# Side-chain swaps in a nanobody against an ArsR-type protein

The target is an HTH arsR-type domain-containing protein, or possibly one domain of it. Its site is a mostly helical surface mixing hydrophobic and charged side chains. Everything said here about structures and binding comes from computed predictions, not measurements.

Target sequence: MAFAKTFKALSDPVRRDILILLKDGEKKSAGEISSHFSLTDATISHHLSILKQALLIKQTKEKNYIYYELNISVFEDVMMWFSEFFNKKE

Starting nanobody, numbered sequentially: QVQLVESGGGLVQPGGSLRLSCAASGFTFSDEVMSWVRQAPGEGFEWVSSISPRGRTRDGDSAKGRFTTSRDDAKNTLYLQMSNLQPEDTGVYYCATILLPRGGGFEYSWGQGTQVTVSS

This is the structural model for those sequences.
């Protein structure tokens, strides 16, 4: 797995908080996601685009609405990779 | 808050077997990658194995072919079945996880460890 985009996506605390929000496995609209942050809708959309390009989240359309959800397999792979580095305890 | 409590360590002879357990609380165990890590006396930490929420495992070189990692999400418990133990497997075995807490950062959580001693 190529991780360059993944590391960039994970470097921002807002993007990490978006991933935490999506860990419950529920699809959420951009508006629903932005309601958890004191940031503009444009700023949240920018973060979602970066996460989507890193394949950490998926976008789906249902009728007139756009939803986002965690890409569970990619997120698992990333966390499994990080777990191999416990040999340098912080 | 987060608690990881290892058990099942002890003294065994070379070639012997042990099953370690790790009781977890304070987080959603079924959502997290869980790991075993060990430390031999006077040495650094060595990653032993990890298991994903969906049950996929990755093993370090020391574990391949001898150790099996499993999880029971209903009991919030991580297991390490060790077989054909050798003196170089002696050390403290830790249960560990990485969490993504609110507000950024990765949080590394460890238990107190359980001692495994392999000696004739």
């Amino acid at each position: 797995m190529a991780f360059a985009k993944t590391f960039k996506a994970l470097s921002d605390p807002v993007r990490r908080d978006i991933l935490i929000l999506l860990k419950d496995g529920e699809k959420k609209s951009a508006g629903e996601i932005s309601s958890h942050f004191s940031l503009t809708d444009a700023t949240i959309s920018h973060h979602l685009s970066i996460l989507k390009q890193a394949l950490l989240i998926k976008q789906t359309k249902e009728k007139n609405y756009i939803y986002y959800e965690l890409n569970i397999s990619v997120f698992e792979d990333v966390m499994m990779w990080f777990s191999e580095f416990f040999n340098k305890k912080e | 808050q987060v608690q990881l409590v290892e058990s099942g360590g002890g003294l065994v002879q070379p070639g012997g077997s042990l099953r370690l357990s790790c009781a977890a609380s304070g987080f959603t165990f079924s959502d997290e990658v869980m790991s075993w890590v060990r430390q031999a006396p006077g040495e650094g930490f060595e990653w032993v194995s990890s298991i994903s929420p969906r049950g996929r495992t990755r093993d370090g070189d020391s574990a391949k072919g001898r150790f099996t990692t499993s999880r029971d999400d209903a009991k919030n418990t991580l297991y390490l079945q060790m077989s054909n133990l050798q003196p170089e497997d002696t050390g403290v075995y830790y249960c560990a996880t990485i969490l993504l807490p609110r507000g950024g950062g990765f949080e590394y959580s460890w238990g107190q460890g359980t001692q495994v001693t392999v000696s004739s």

At the start, the binder's CDR2 loop lies against target E76, D77, M80 and E84, while CDR3 reaches from target R16 to F86. Every swap is in the binder, and each variant is compared with the baseline, the best design so far.

## 1. Positions 98 and 102

Is there any binding benefit from I to W at position 98 with R to W at position 102?

Prediction: None, the pair is a major liability. In CDR3, I98 sits against target M79, F82, S83 and F86, while R102 only grazes target D17 and I20. The variant has no reliable pose. Tryptophan may be too bulky for the surroundings of I98, though neither swap is tested alone.

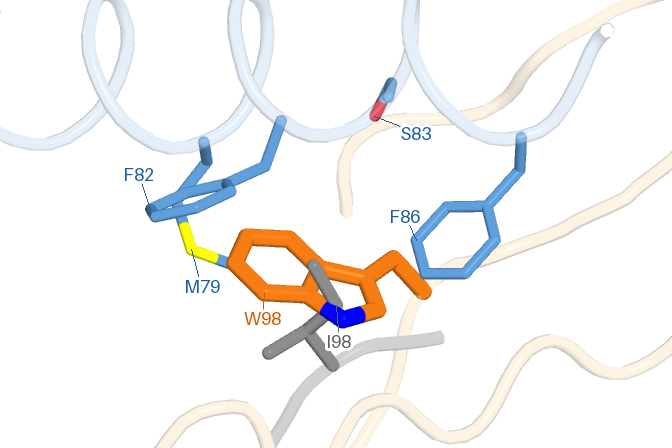
I to W at position 98 beside target M79, F82, S83 and F86, with the old side chain gray, the new one orange and target residues blue. The close-ups each come from a single predicted structure, whose polar contacts are dashed; the text follows the consensus of the predictions, so the two can differ.

## 2. Positions 52 and 53

Do S to A at position 52 and P to I at position 53 do anything to binding at all?

Prediction: Yes, they weaken it greatly. In CDR2, A52 still touches target E76 and M80 but lacks serine's hydrogen bond to E76. Position 53 shifts from target E76 to F75, and binder F106 loses target M79. The missing hydroxyl or the loss of proline's rigidity could be responsible.

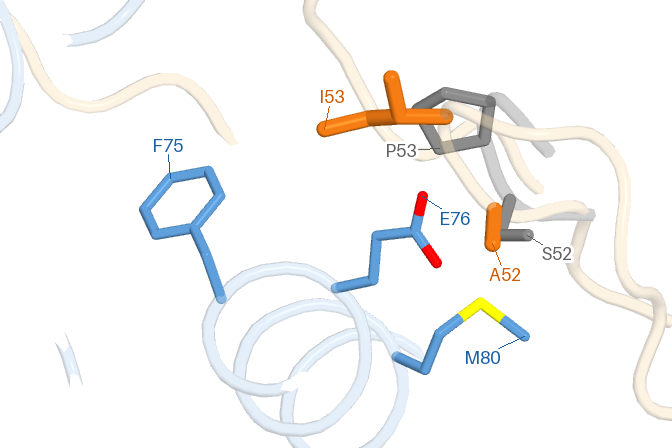
S to A at position 52 and P to I at position 53, with target F75, E76 and M80.

## 3. Positions 58 and 108

Do R to K at position 58 and Y to Q at position 108 hurt binding?

Prediction: No, they help, and this variant becomes the baseline. K58 in CDR2 keeps the salt bridge to target E84 and now rests against that residue instead of M80. Q108 in CDR3 touches target F86, as tyrosine does. Binder F106 gains target L10, while binder S50 loses its hydrogen bond to target S83. These small shifts do not clearly explain the gain.

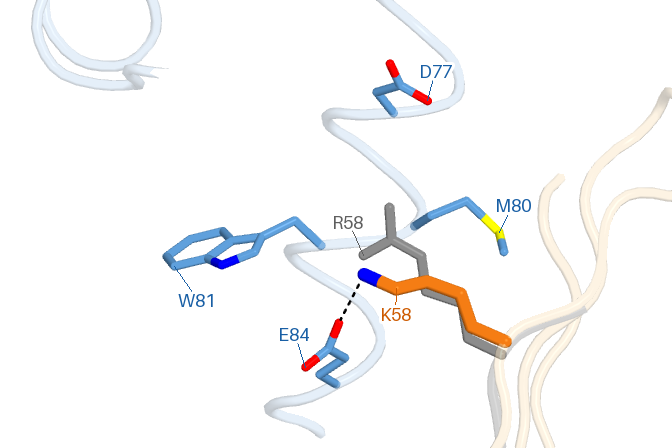
R to K at position 58, with target D77, M80, W81 and E84.

## 4. Positions 56 and 100

Will R to F at position 56 and L to D at position 100 let the binder engage the target more strongly?

Prediction: No, far less strongly, and no dependable pose emerges. In the baseline, R56 in CDR2 forms a salt bridge with target D77, and L100 in CDR3 lies against target R16 and I20. Phenylalanine cannot pair charges, and aspartate suits a hydrophobic neighbor poorly, so either swap could do harm.

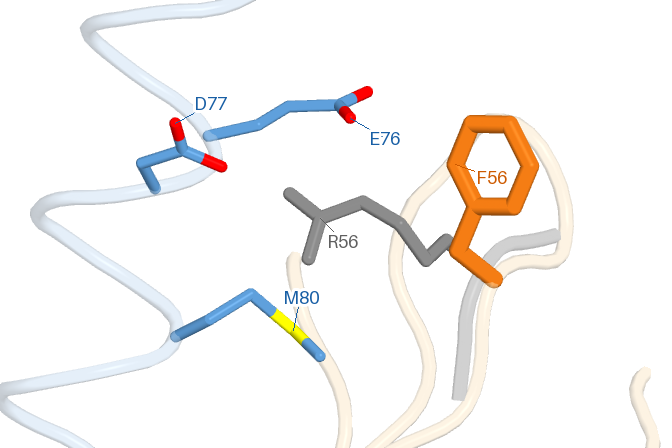
R to F at position 56, laid onto the baseline pose beside target E76, D77 and M80.

## 5. Positions 33 and 53

Does binding benefit from V to A at position 33 with P to N at position 53?

Prediction: No, it suffers badly, and the binder cannot be placed with confidence. V33 in CDR1 normally meets target M79 and M80, and P53 meets target E76. Alanine offers the methionines less surface. This is also the second poor variant lacking P53, suggesting that proline may help shape CDR2.

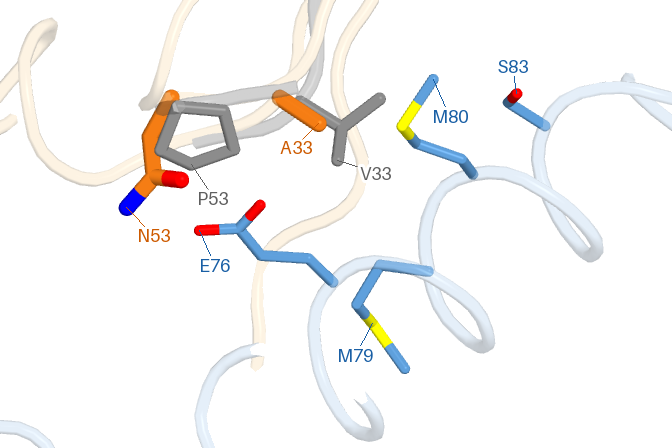
V to A at position 33 and P to N at position 53, with target E76, M79, M80 and S83.

## 6. Positions 96 and 106

Do A to I at position 96 and F to L at position 106 affect binding at all?

Prediction: Not really, the pair is neutral and the baseline stays. In CDR3, L106 keeps target M79 and F82 but loses L10, and I96 only brushes target F86, which alanine sits against. Binder S35 and I98 also lose F86, while framework residues F45 and W47 pick it up, and binder S50 regains its bond to target S83. Gains and losses appear to balance.

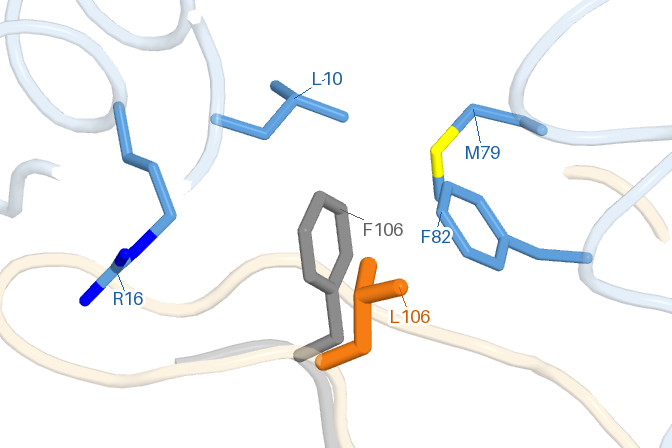
F to L at position 106, with target L10, R16, M79 and F82.

## 7. Positions 56 and 105

Is binding hurt by R to Y at position 56 with G to L at position 105?

Prediction: Yes, it is hurt. Y56 trades the salt bridge to target D77 for a hydrogen bond and adds contact with target M80. In CDR3, L105 skims target R16, just as glycine does. Both aromatic replacements for R56 come in weaker variants, hinting that D77 prefers a positive partner, although losing glycine's flexibility may also cost something.

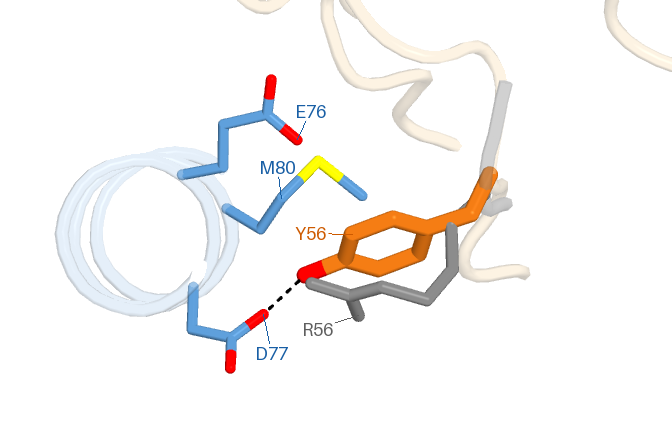
R to Y at position 56, with target E76, D77 and M80.

## 8. Positions 102 and 106

Will R to H at position 102 and F to I at position 106 give a stronger hold on the target?

Prediction: No, a weaker one. R102 has a salt bridge to target D17 in this baseline, whereas H102 rests on target I20. I106 gives up target L10, M79 and F82 for R16. A new backbone hydrogen bond from binder G104 to D17 does not compensate. Since leucine retains M79 and F82, isoleucine's branching near the backbone may fit poorly.

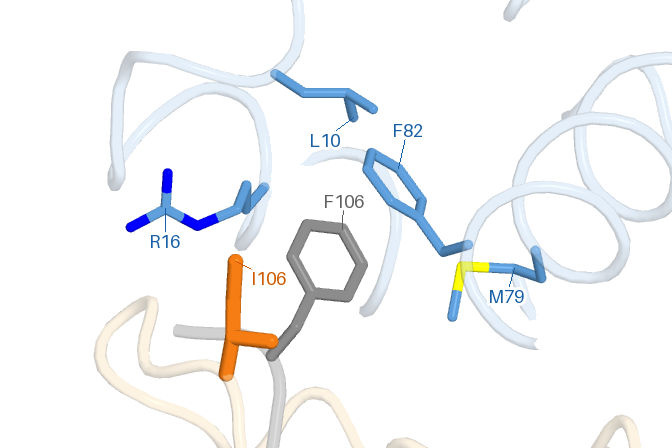
F to I at position 106, with target L10, R16, M79 and F82.

## 9. Positions 50 and 97

Is there any binding benefit from S to L at position 50 with T to M at position 97?

Prediction: None, they are a severe liability and leave the pose uncertain. S50 in CDR2 sits against target M80, while T97 in CDR3 hardly reaches target F86. Leucine may crowd a spot suited to serine, but methionine could instead disturb the base of CDR3.

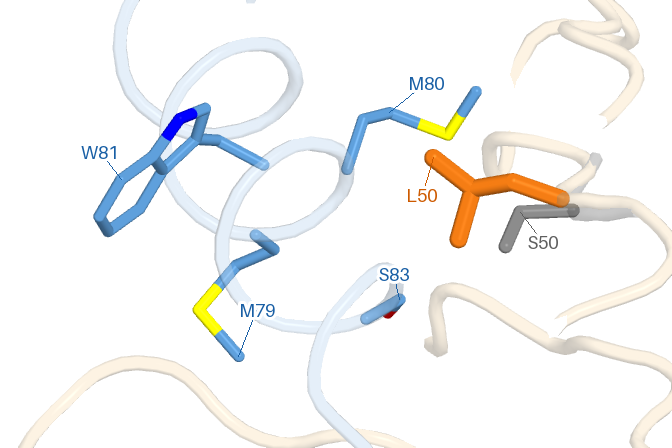
S to L at position 50, laid onto the baseline pose beside target M79, M80, W81 and S83.

## 10. Positions 100 and 105

Do L to E at position 100 and G to D at position 105 do anything to binding?

Prediction: Yes, they weaken it sharply. Position 100 loses target R16 and I20, and position 105 loses its faint contact with R16. Binder E32 also loses its salt bridge to target K23, and binder G103 its backbone bond to target D17. Both variants with an acid at 100 fare badly, perhaps because they remove hydrophobic contact and bring negative charge toward D17.

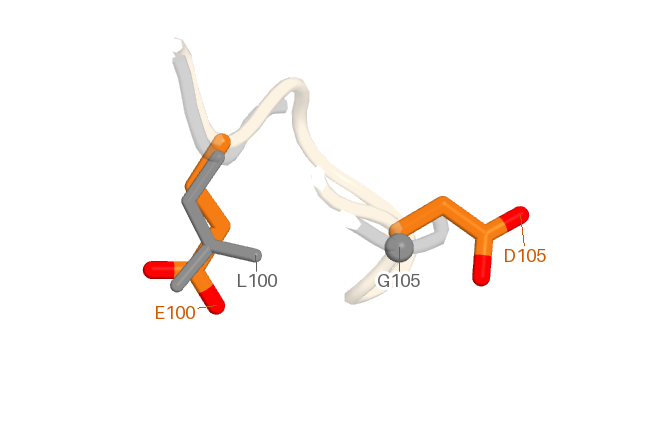
L to E at position 100 and G to D at position 105, with the old binder laid onto the new pose and no target residue close enough to draw.

## 11. Positions 103 and 105

Do G to Y at position 103 and G to T at position 105 hurt binding?

Prediction: Yes, binding declines. In CDR3, Y103 loses the backbone hydrogen bond to target D17 and only grazes R16 and D17. T105 has no lasting contact, leaving even target R16. Every variant replacing G105 is weaker, so the loop may need glycine there, though each carries a second swap.

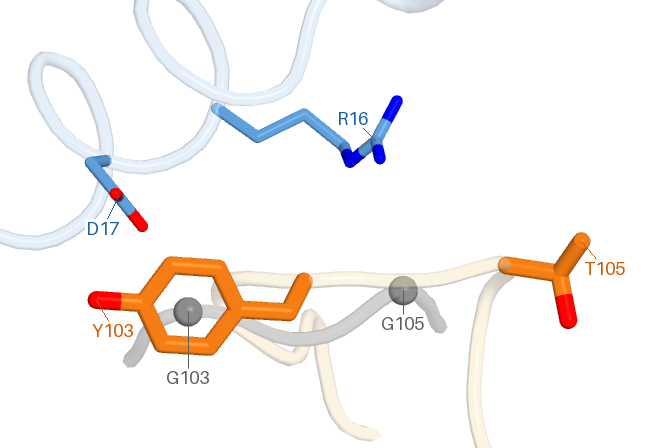
G to Y at position 103 and G to T at position 105, with target R16 and D17.

## 12. Positions 33 and 51

Will V to M at position 33 and I to L at position 51 let the binder engage more strongly?

Prediction: No, less strongly. M33 keeps target M79 and M80 and adds E76, while position 51 in CDR2 loses its slight contact with M80. Binder S50 and S52 lose M80 too, so the longer methionine may displace its neighbors. Neither a smaller nor a larger residue at 33 yields an improved variant.

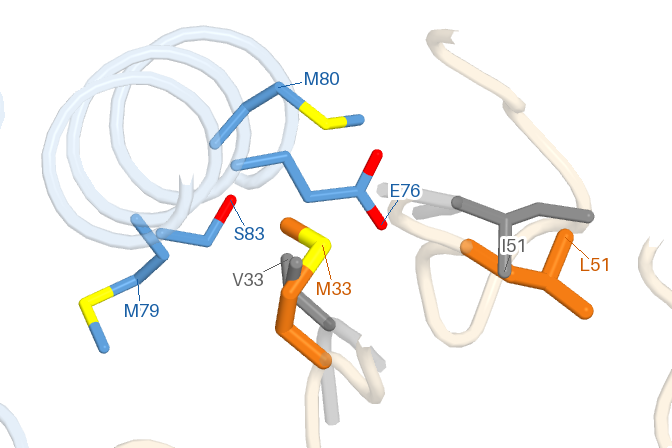
V to M at position 33 and I to L at position 51, with target E76, M79, M80 and S83.

## 13. Positions 101 and 102

Is there any binding benefit from P to R at position 101 with R to W at position 102?

Prediction: Yes, a benefit, and this variant becomes the baseline. W102 gives up the salt bridge to target D17 but spreads across D17, I20, L21 and F37. Position 101 remains peripheral, brushing target I20 and now D17. Binder S50 regains its bond to target S83. Covering the hydrophobic patch plausibly drives the gain. It also makes W98 the likelier problem in variant 1, although the baselines differ.

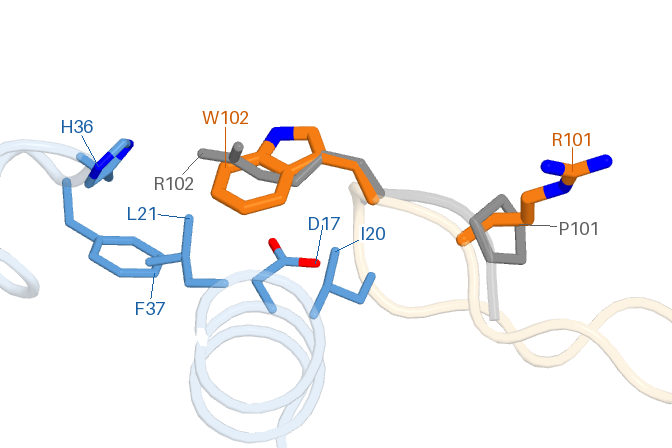
R to W at position 102 and P to R at position 101, with target D17, I20, L21, H36 and F37.

## 14. Positions 54 and 104

Do R to K at position 54 and G to R at position 104 change binding at all?

Prediction: Yes, they strengthen it, giving a new baseline. In CDR2, K54 stays against target E76 but loses the backbone hydrogen bond to it and the contact with target S73. In CDR3, R104 loses glycine's backbone bond to target R16 and finds no steady partner. The contacts do not explain this improvement.

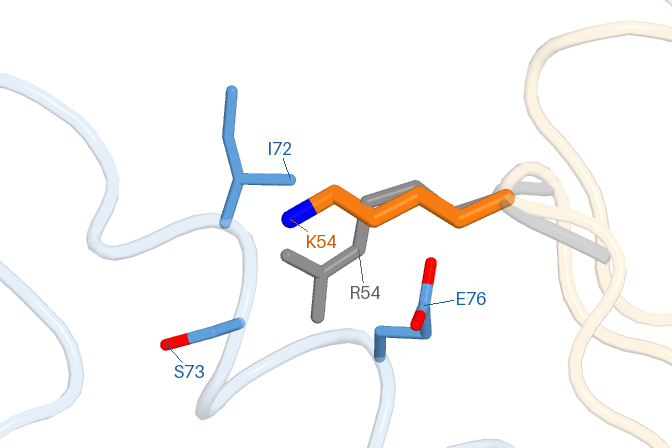
R to K at position 54, with target I72, S73 and E76.

## 15. Positions 52 and 103

Do S to R at position 52 and G to E at position 103 hurt binding?

Prediction: No, binding is essentially unchanged, and the baseline stays. R52 replaces a hydrogen bond to target E76 with salt bridges to E76 and D77, still touching M80. E103 keeps the backbone bond to target D17, and binder W110 loses target N87. Exposed salt bridges may add little, or glutamate near D17 may offset them.

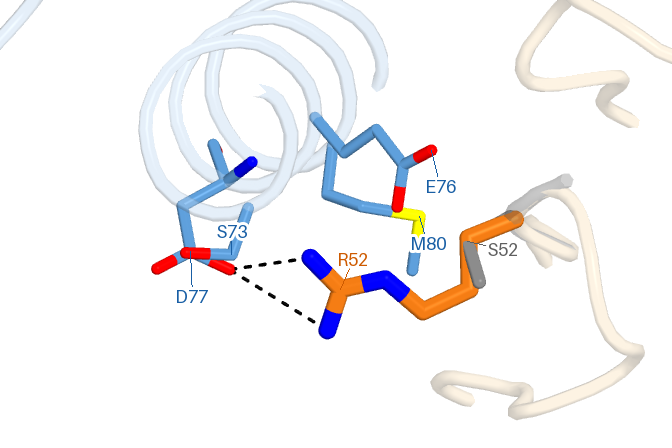
S to R at position 52, with target S73, E76, D77 and M80.

## 16. Positions 58 and 97

Will K to L at position 58 and T to Y at position 97 let the binder engage more strongly?

Prediction: No, much less strongly, with no trustworthy pose. Leucine cannot reproduce the salt bridge from K58 to target E84. T97 has only marginal contact with target F86, yet both variants enlarging it fare badly, so either swap could be responsible.

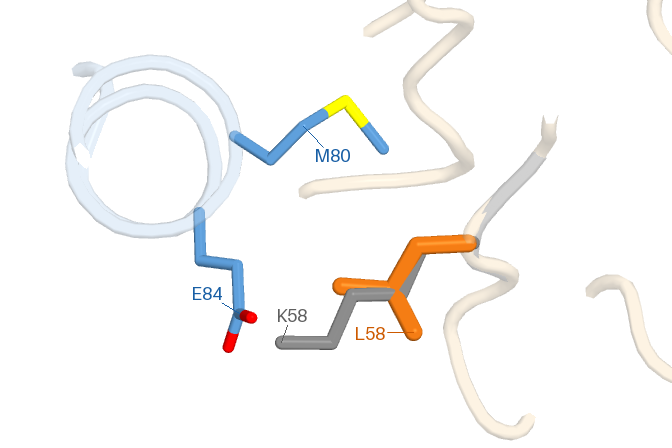
K to L at position 58, laid onto the baseline pose beside target M80 and E84.

## What this target wants

The best design is variant 14, which also carries the swaps of variants 3 and 13. It is predicted to bind far better than the start, with a confidently modelled interface.

Final sequence: QVQLVESGGGLVQPGGSLRLSCAASGFTFSDEVMSWVRQAPGEGFEWVSSISPKGRTKDGDSAKGRFTTSRDDAKNTLYLQMSNLQPEDTGVYYCATILLRWGRGFEQSWGQGTQVTVSS

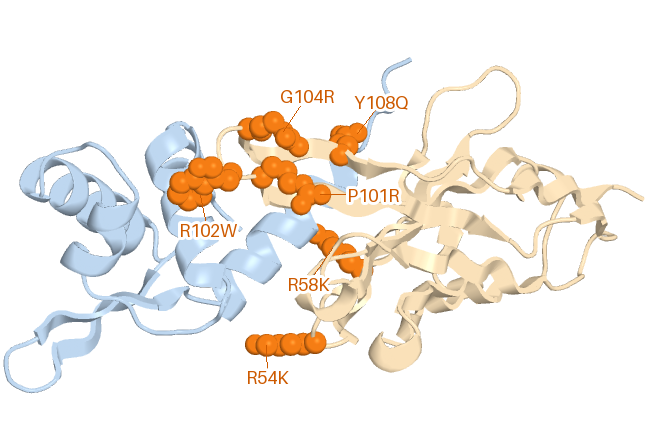
The final complex, with the target pale blue, the binder pale orange and side chains that differ from the start as orange spheres.

The predictions favor a hydrophobic center with closely fitted side chains: binder V33 on target M79 and M80, I98 on M79, F82 and F86, and F106, or perhaps leucine, on M79 and F82. Binder S35, V37, A96, Q108 and W110 surround target F86. Toward the CDR3 tip, the predictions favor hydrophobic L100 against target I20 and a broad aromatic, W102, across I20, L21 and F37.

The charged residues appear to want complementary partners: binder R56 for target D77, lysine or arginine at 58 for target E84, a polar or basic residue at 52 for target E76, and E32 for target K23. The backbone at binder position 103 bonds to target D17.

Since all swaps come in pairs, the cautions are inferences. The predictions argue against extra bulk at binder positions 50, 97 and 98, acids at 100, isoleucine at 106, resizing V33, removing the positive charge at 56 or 58, and replacing P53 or G105.